The surface covered by this 64-residue minibinder was a largely helical, hydrophobic stretch of an AcrR family transcriptional regulator, with polar and charged side chains scattered among its helices and adjoining loops.

Target sequence: MSSTGAAVAAPAAARPRVEGDREREILAGAITVLLESGYDRLTFDAVAAHVRASKATLYRRWKSKADLVVAAVEAHACPDGADSLPDVPNSGCLKTDLVAMFCPAHELPTELSQVMAAVLPALHRDAEFTRLFTEKFIAPRMEGLRIVLERAQRRGEVGANADLDLLAAVLPALKFHHVVMLDECPTPARLQHIIEQVLLPACAAGTDRSTLGTDA

Starting binder sequence: PTLRELKREVLEKARERGILENGRAVVDAVDSVRFAFTFFMDDPKSWEEFNERAKEFLRRVLAQ

This is the structural model for those sequences.
Amino acid sequence: MSSTGAAVAAPAAARPRVEGDREREILAGAITVLLESGYDRLTFDAVAAHVRASKATLYRRWKSKADLVVAAVEAHACPDGADSLPDVPNSGCLKTDLVAMFCPAHELPTELSQVMAAVLPALHRDAEFTRLFTEKFIAPRMEGLRIVLERAQRRGEVGANADLDLLAAVLPALKFHHVVMLDECPTPARLQHIIEQVLLPACAAGTDRSTLGTDA
Amino acid sequence: PTLRELKREVLEKARERGILENGRAVVDAVDSVRFAFTFFMDDPKSWEEFNERAKEFLRRVLAQ
Repeated sequence: MSSTGAAVAAPAAARPRVEGDREREILAGAITVLLESGYDRLTFDAVAAHVRASKATLYRRWKSKADLVVAAVEAHACPDGADSLPDVPNSGCLKTDLVAMFCPAHELPTELSQVMAAVLPALHRDAEFTRLFTEKFIAPRMEGLRIVLERAQRRGEVGANADLDLLAAVLPALKFHHVVMLDECPTPARLQHIIEQVLLPACAAGTDRSTLGTDA
Repeated sequence: PTLRELKREVLEKARERGILENGRAVVDAVDSVRFAFTFFMDDPKSWEEFNERAKEFLRRVLAQ
């Protein structure tokens, strides 16, 4: 290895044709095949042919069709690839960080709605896909909120004995309620109201001010 | 028809055919992806665009 990250090498990866660059190419090809053929017809053979790779290369990296497609969807949704989790805000102020959690990624990937719709058959029919999607796509995005709360607790903005798992569930649970029960878009403005009316008061319970003003 | 009406129709048809578990899996898949989509979008237009594709999926299931 002559150099890593040198000014001569591209900064996006340690050099064109390194394993990471090829992996991203294969995953992008899997997205193309997914959109062209649908999940049910997607095969390692079709993806390998599209990206001009061997099936052995694909099987070495991804153990199943579900594994490959979940990885492809994640790479499409977060093109930088270096950090699969969203950046977790760390301003030093709980409210500021909670509000910032609802800023989208800088730019939405091209055709994200089409890609997300294309996985509907997989979630319908493939239990392994459903498990991997939950573990690698949904769950990490919910964890960032807990991190914000843990930091705020250390700063004294959240009660020292607060149930952080419960508090971290408030926003995801109400987003789910909007989607499933109300069939409504959980807009940033609505989520900010939830933060102000529900989450911040609950976080403040058991802080110094809450302790002094205990209910009689 | 609304997305909620299509989901209900899928469950009703699945029950009549004795495959309710499959109908639930379809509805769960739609709701799971809609929930996941809320992590990326911040406007009603993107939401409605995805919802129309979800309706197309449900209509295709009902046509089977």

All structures and binding outcomes described here were computed rather than measured. At the start, the binder's second helix lay against target residues including Leu120, Phe137 and Phe176, while its third helix ran along the target from Ser113 to Pro121. Each design carried one edit to the running best binder.

The first design changed Trp47 to Ser in the third helix, where the indole had rested against the target's Val179, Glu184 and Cys185. With this edit applied, binding was presumably reduced, and Trp47 stayed. The variant could not be placed reliably on the target, but a small hydroxyl side chain would hardly cover the same surface.

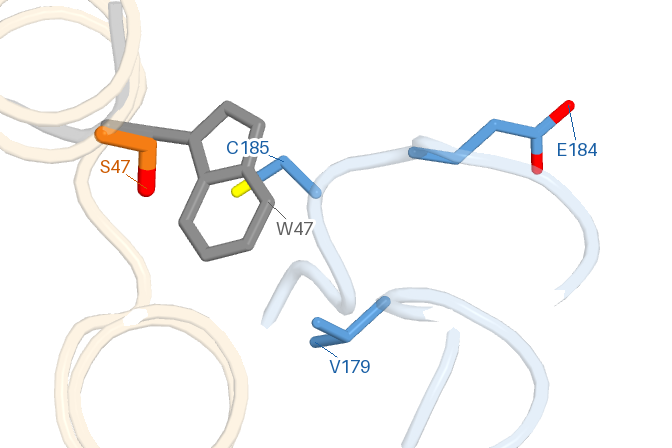
Trp47 to Ser, overlaid on the earlier pose, with the old side chain gray, the new one orange and target residues Val179, Glu184 and Cys185 blue. Each close-up shows one of several predicted models, with close polar atoms joined by dashes; the text counts only contacts that most of the models share.

Further along that helix, Ala54 to Asp replaced a methyl group that only grazed the target's Leu120. The predicted consequence was weaker binding, so the alanine was kept. No dependable pose emerged; a carboxylate beside a leucine probably cost desolvation with nothing in return.

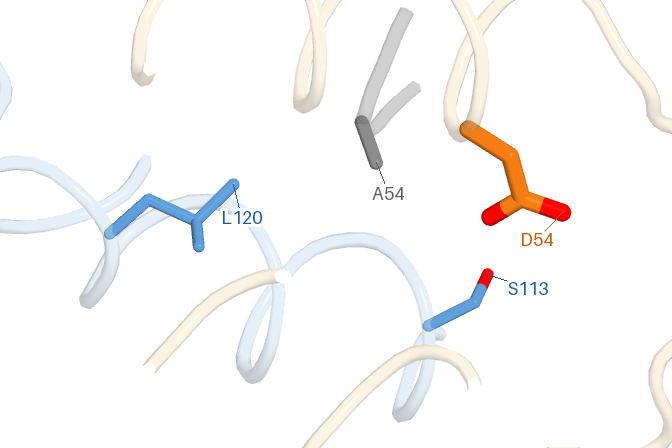
Ala54 to Asp, overlaid on the earlier pose near target Ser113 and Leu120.

In the second helix, Asp31 to Val altered a residue lying against the target's Val180. In silico, affinity declined relative to the running best, and the edit was dropped. The variant's position was uncertain, leaving no contacts to explain why a hydrophobic residue fared worse beside a valine.

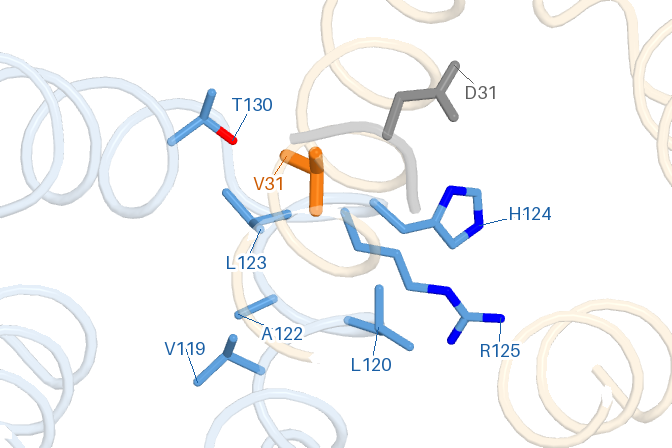
Asp31 to Val, overlaid on the earlier pose, with target residues including Leu120, Leu123 and His124.

Phe57 to Thr removed a third-helix ring that touched the target's Leu120 and Pro121. This probably left the binder holding on about as tightly, and the starting design remained the running best. Threonine still reached Leu120, while the binder's Val33 lost target Met116. The ring seemed dispensable in this background.

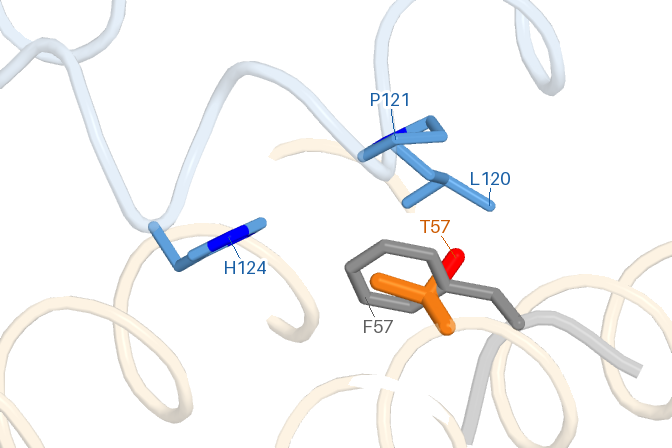
Phe57 to Thr beside target Leu120, Pro121 and His124.

Phe50 to Ile exchanged another third-helix ring, this one seated on the target's Ser113, Met116 and Ala117. The variant likely ranked far above the running best as a binder, and it was carried forward. Isoleucine touched only Ser113, so added contact was not the explanation. Perhaps the ring had been too bulky for the two helices to settle together.

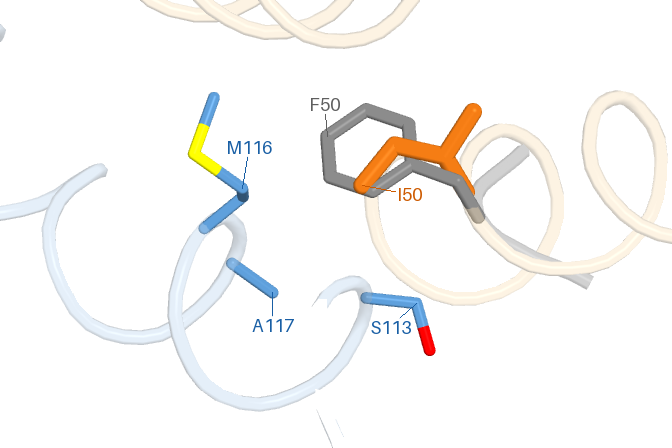
Phe50 to Ile beside target Ser113, Met116 and Ala117.

Near the end of the second helix, Thr38 to Gly deleted a side chain that met the target's Lys175 and Pro186. Predicted binding was severely impaired, and threonine was retained. There was no trustworthy pose to inspect, but glycine plausibly both gave up that packing and loosened the helix.

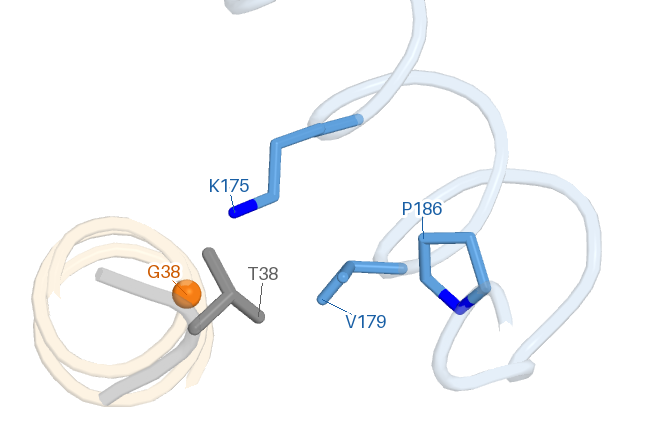
Thr38 to Gly with target Lys175, Val179 and Pro186.

Val33 to Phe enlarged a second-helix residue nestled among the target's Met116, Leu120 and Leu123. With the ring in place, binding was presumably reduced, so valine stayed. Phenylalanine kept Met116 and Leu120 but traded Leu123 for Ala117. Elsewhere, the binder's Ala36 lost target Phe137 and its Asp42 gained target Pro188, suggesting that the extra bulk disturbed the surrounding fit.

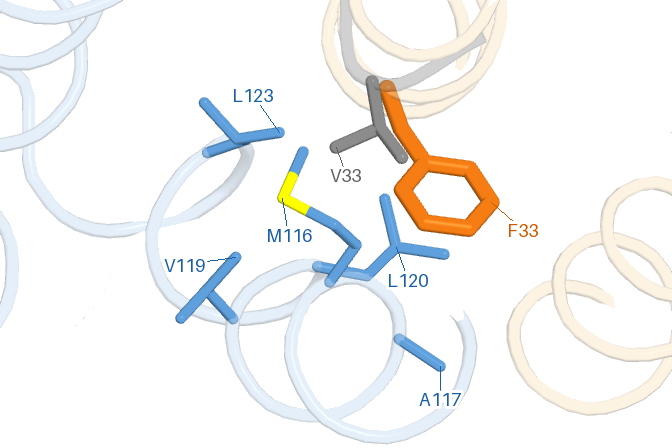
Val33 to Phe among target Met116, Ala117, Leu120 and Leu123.

Ile50 to Leu revisited the third-helix position that now touched only the target's Ser113. The computed effect was improved binding, and this design became the running best. Leucine reached Met116 and Ala117 instead. The binder's Phe39, Met41 and Asp43 gained target Ile138, Leu191 and Leu108 respectively, although some packing on target Lys175 and Pro186 was lost. Leucine branches further from the backbone and suits a helix better than isoleucine, so it may have supplied reach without phenylalanine's bulk.

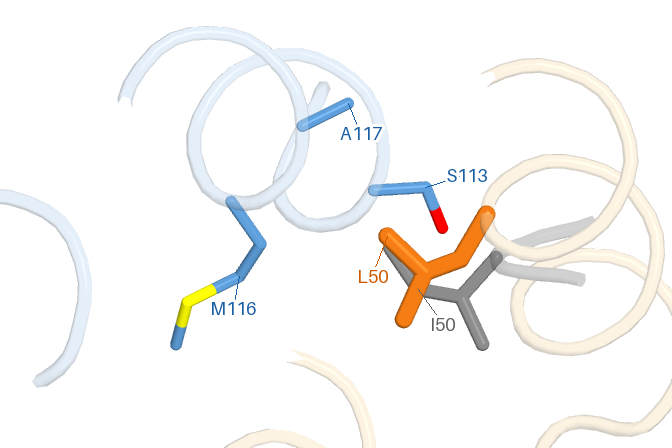
Ile50 to Leu beside target Ser113, Met116 and Ala117.

Early in the second helix, Val26 to Ala trimmed a side chain leaning on the target's His124. This probably made the binder grip far more tightly, and the edit was kept along with Leu50. Alanine still touched His124, and the binder's Asn22 now hydrogen-bonded to that histidine through both backbone and side chain. Binder Thr38 regained its packing on Lys175, while Ala29 lost His124 and Met41 lost Leu191. The smaller, helix-favoring residue may have let this end of the helix approach closely enough for the polar pairing.

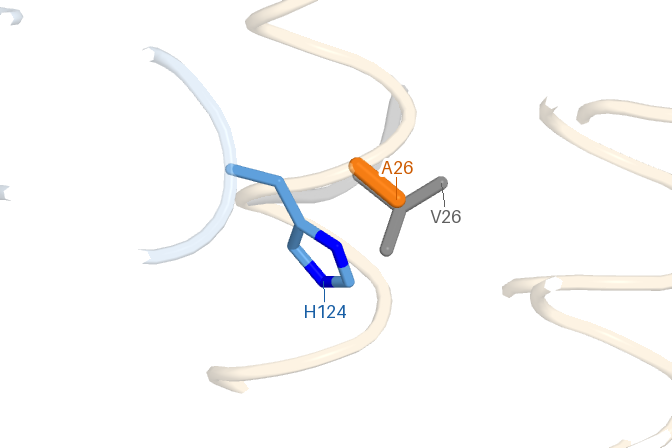
Val26 to Ala beside target His124.

Ile19 to Thr changed a binder loop residue with no persistent contact to the target. The variant likely ranked alongside the running best and was not adopted. Threonine made no lasting contact either, consistent with a position outside the interface.

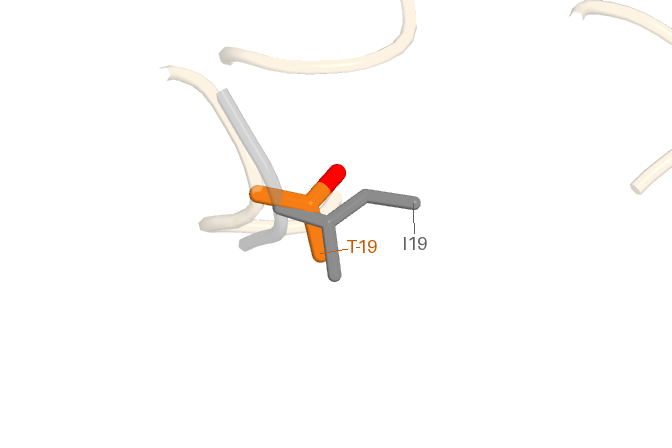
Ile19 to Thr, with no target residue near enough to draw.

Met41 to Val, in the loop after the second helix, shortened a side chain touching the target's Pro104 and His106. Modelled binding was essentially unchanged, and methionine stayed. Valine met the same residues, so the extra length apparently added little.

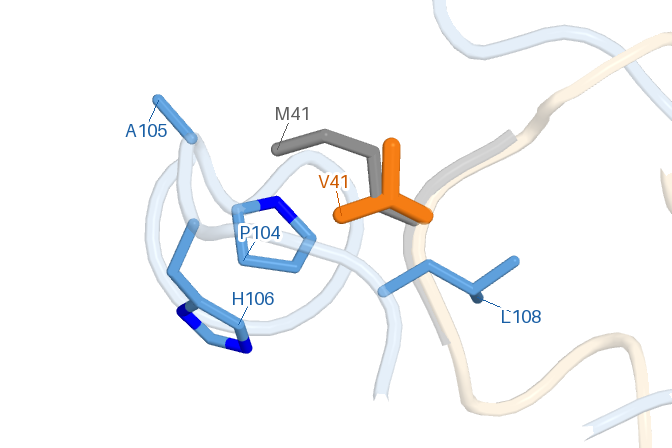
Met41 to Val near target Pro104, Ala105, His106 and Leu108.

Ala29 to Tyr put an aromatic ring where a second-helix methyl group had met the target's Leu123. With this edit, binding was presumably much reduced, and alanine was retained. The complex had no well-defined arrangement; most likely the helix sat too close to the target to admit a tyrosine.

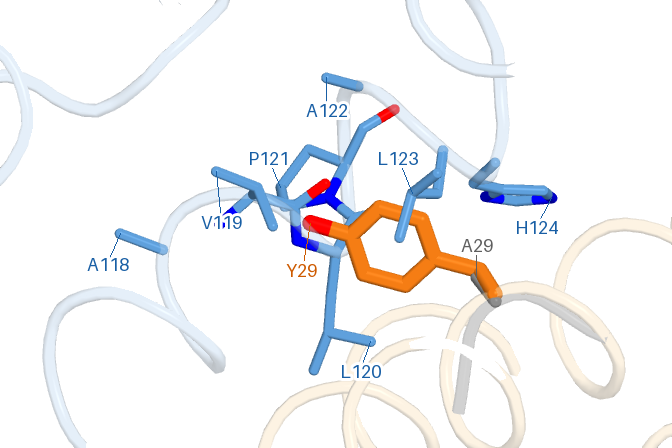
Ala29 to Tyr, overlaid on the earlier pose beside target Ala118 through His124.

Arg53 to His changed a third-helix residue that lay along the target's Gln114 and Ala117. The predicted result was far weaker binding, so arginine stayed. No reliable placement was obtained. A short, rigid imidazole perhaps could not follow the surface as arginine's long, flexible chain had.

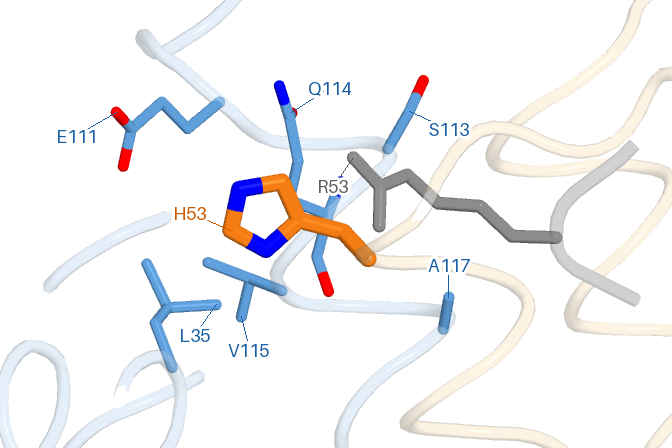
Arg53 to His, overlaid on the earlier pose, with target residues including Ser113, Gln114 and Ala117.

Phe57 to Met returned to the third-helix ring, which by now touched the target's His124 as well as Leu120 and Pro121. Computed affinity fell below that of the running best, and phenylalanine was kept. Methionine held only Leu120. Among other rearrangements, the binder's hydrogen bond to target Ser113 passed from Ser46 to Glu49, and its Arg53 lost Gln114. Threonine had also held only Leu120 without a clear penalty, so losing the ring was not a sufficient explanation. It may have mattered more once it reached His124.

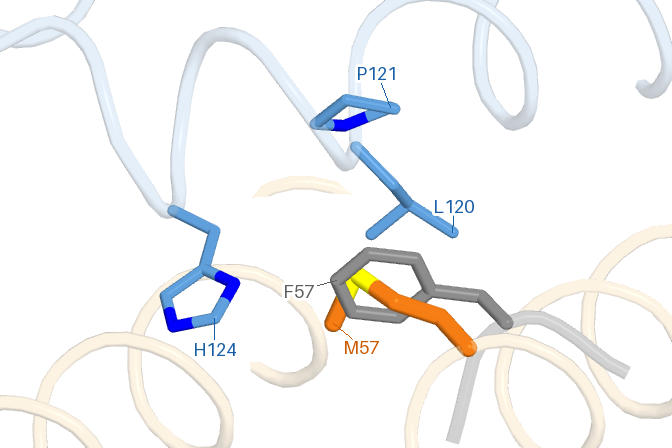
Phe57 to Met beside target Leu120, Pro121 and His124.

Val33 to Phe came up again, now alongside Ala26 and Leu50, with the valine resting on the target's Met116 and Leu120. It probably left the binder far more weakly bound, and it was discarded. The pose shifted and the ring merely brushed Leu120. The binder lost the hydrogen bonds from Asn22 to target His124 and from Arg4 to the backbone of target Met181. In both backgrounds, the site seemed too tight for phenylalanine.

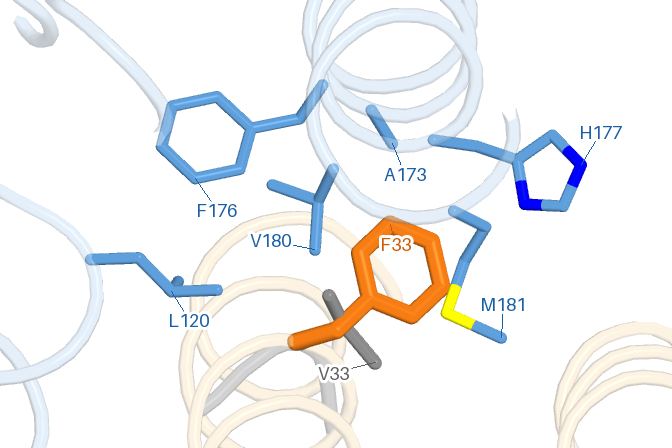
Val33 to Phe, with the old binder overlaid on the new pose and target residues including Leu120, Phe176 and Met181.

Arg34 to Tyr replaced a second-helix residue that lay against the target's Val179, hydrogen-bonded to its backbone and formed a salt bridge with Asp183. As a binder, the variant likely ranked level with the running best, which was retained. Tyrosine spread over target Phe176, Val179 and Val180, and several other contacts came and went. Hydrophobic packing may have roughly repaid the lost polar interactions.

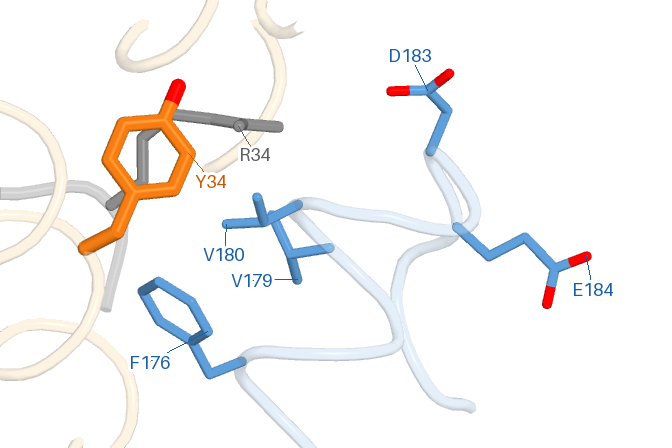
Arg34 to Tyr with target Phe176, Val179, Val180 and Asp183.

The best design overall differed from the start by Val26 to Ala and Phe50 to Leu, the latter by way of isoleucine, and was predicted to bind far better.

Final binder sequence: PTLRELKREVLEKARERGILENGRAAVDAVDSVRFAFTFFMDDPKSWEELNERAKEFLRRVLAQ

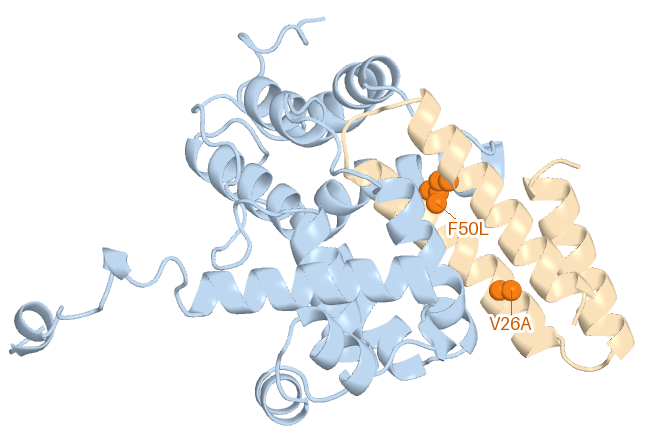
The whole final complex, with the target pale blue, the binder pale orange and the side chains that differ from the start as orange spheres.

Taken together, the predictions favored a binder whose second and third helices carried modest side chains where they faced the target from Ser113 to His124. That meant alanine at binder positions 26 and 29, valine at 33 and leucine at 50, with Asn22 pairing with target His124. Aromatic rings at 29, 33 and 50 were disfavored, as was aspartate at 54. The binder's phenylalanines at 35, 37, 39 and 40 supplied much of the remaining modelled packing, although none was varied.

The predictions also favored keeping the binder's broad Trp47 against target Val179 and Cys185, its long Arg53 along Gln114 and Ala117, its Thr38 on Lys175 and its Asp31 by Val180. Phenylalanine was preferred to methionine at 57, though threonine was tolerated in the starting background. There was more freedom at binder positions 19 and 41, and at 34, where either a salt-bridging arginine or a well-packed tyrosine served.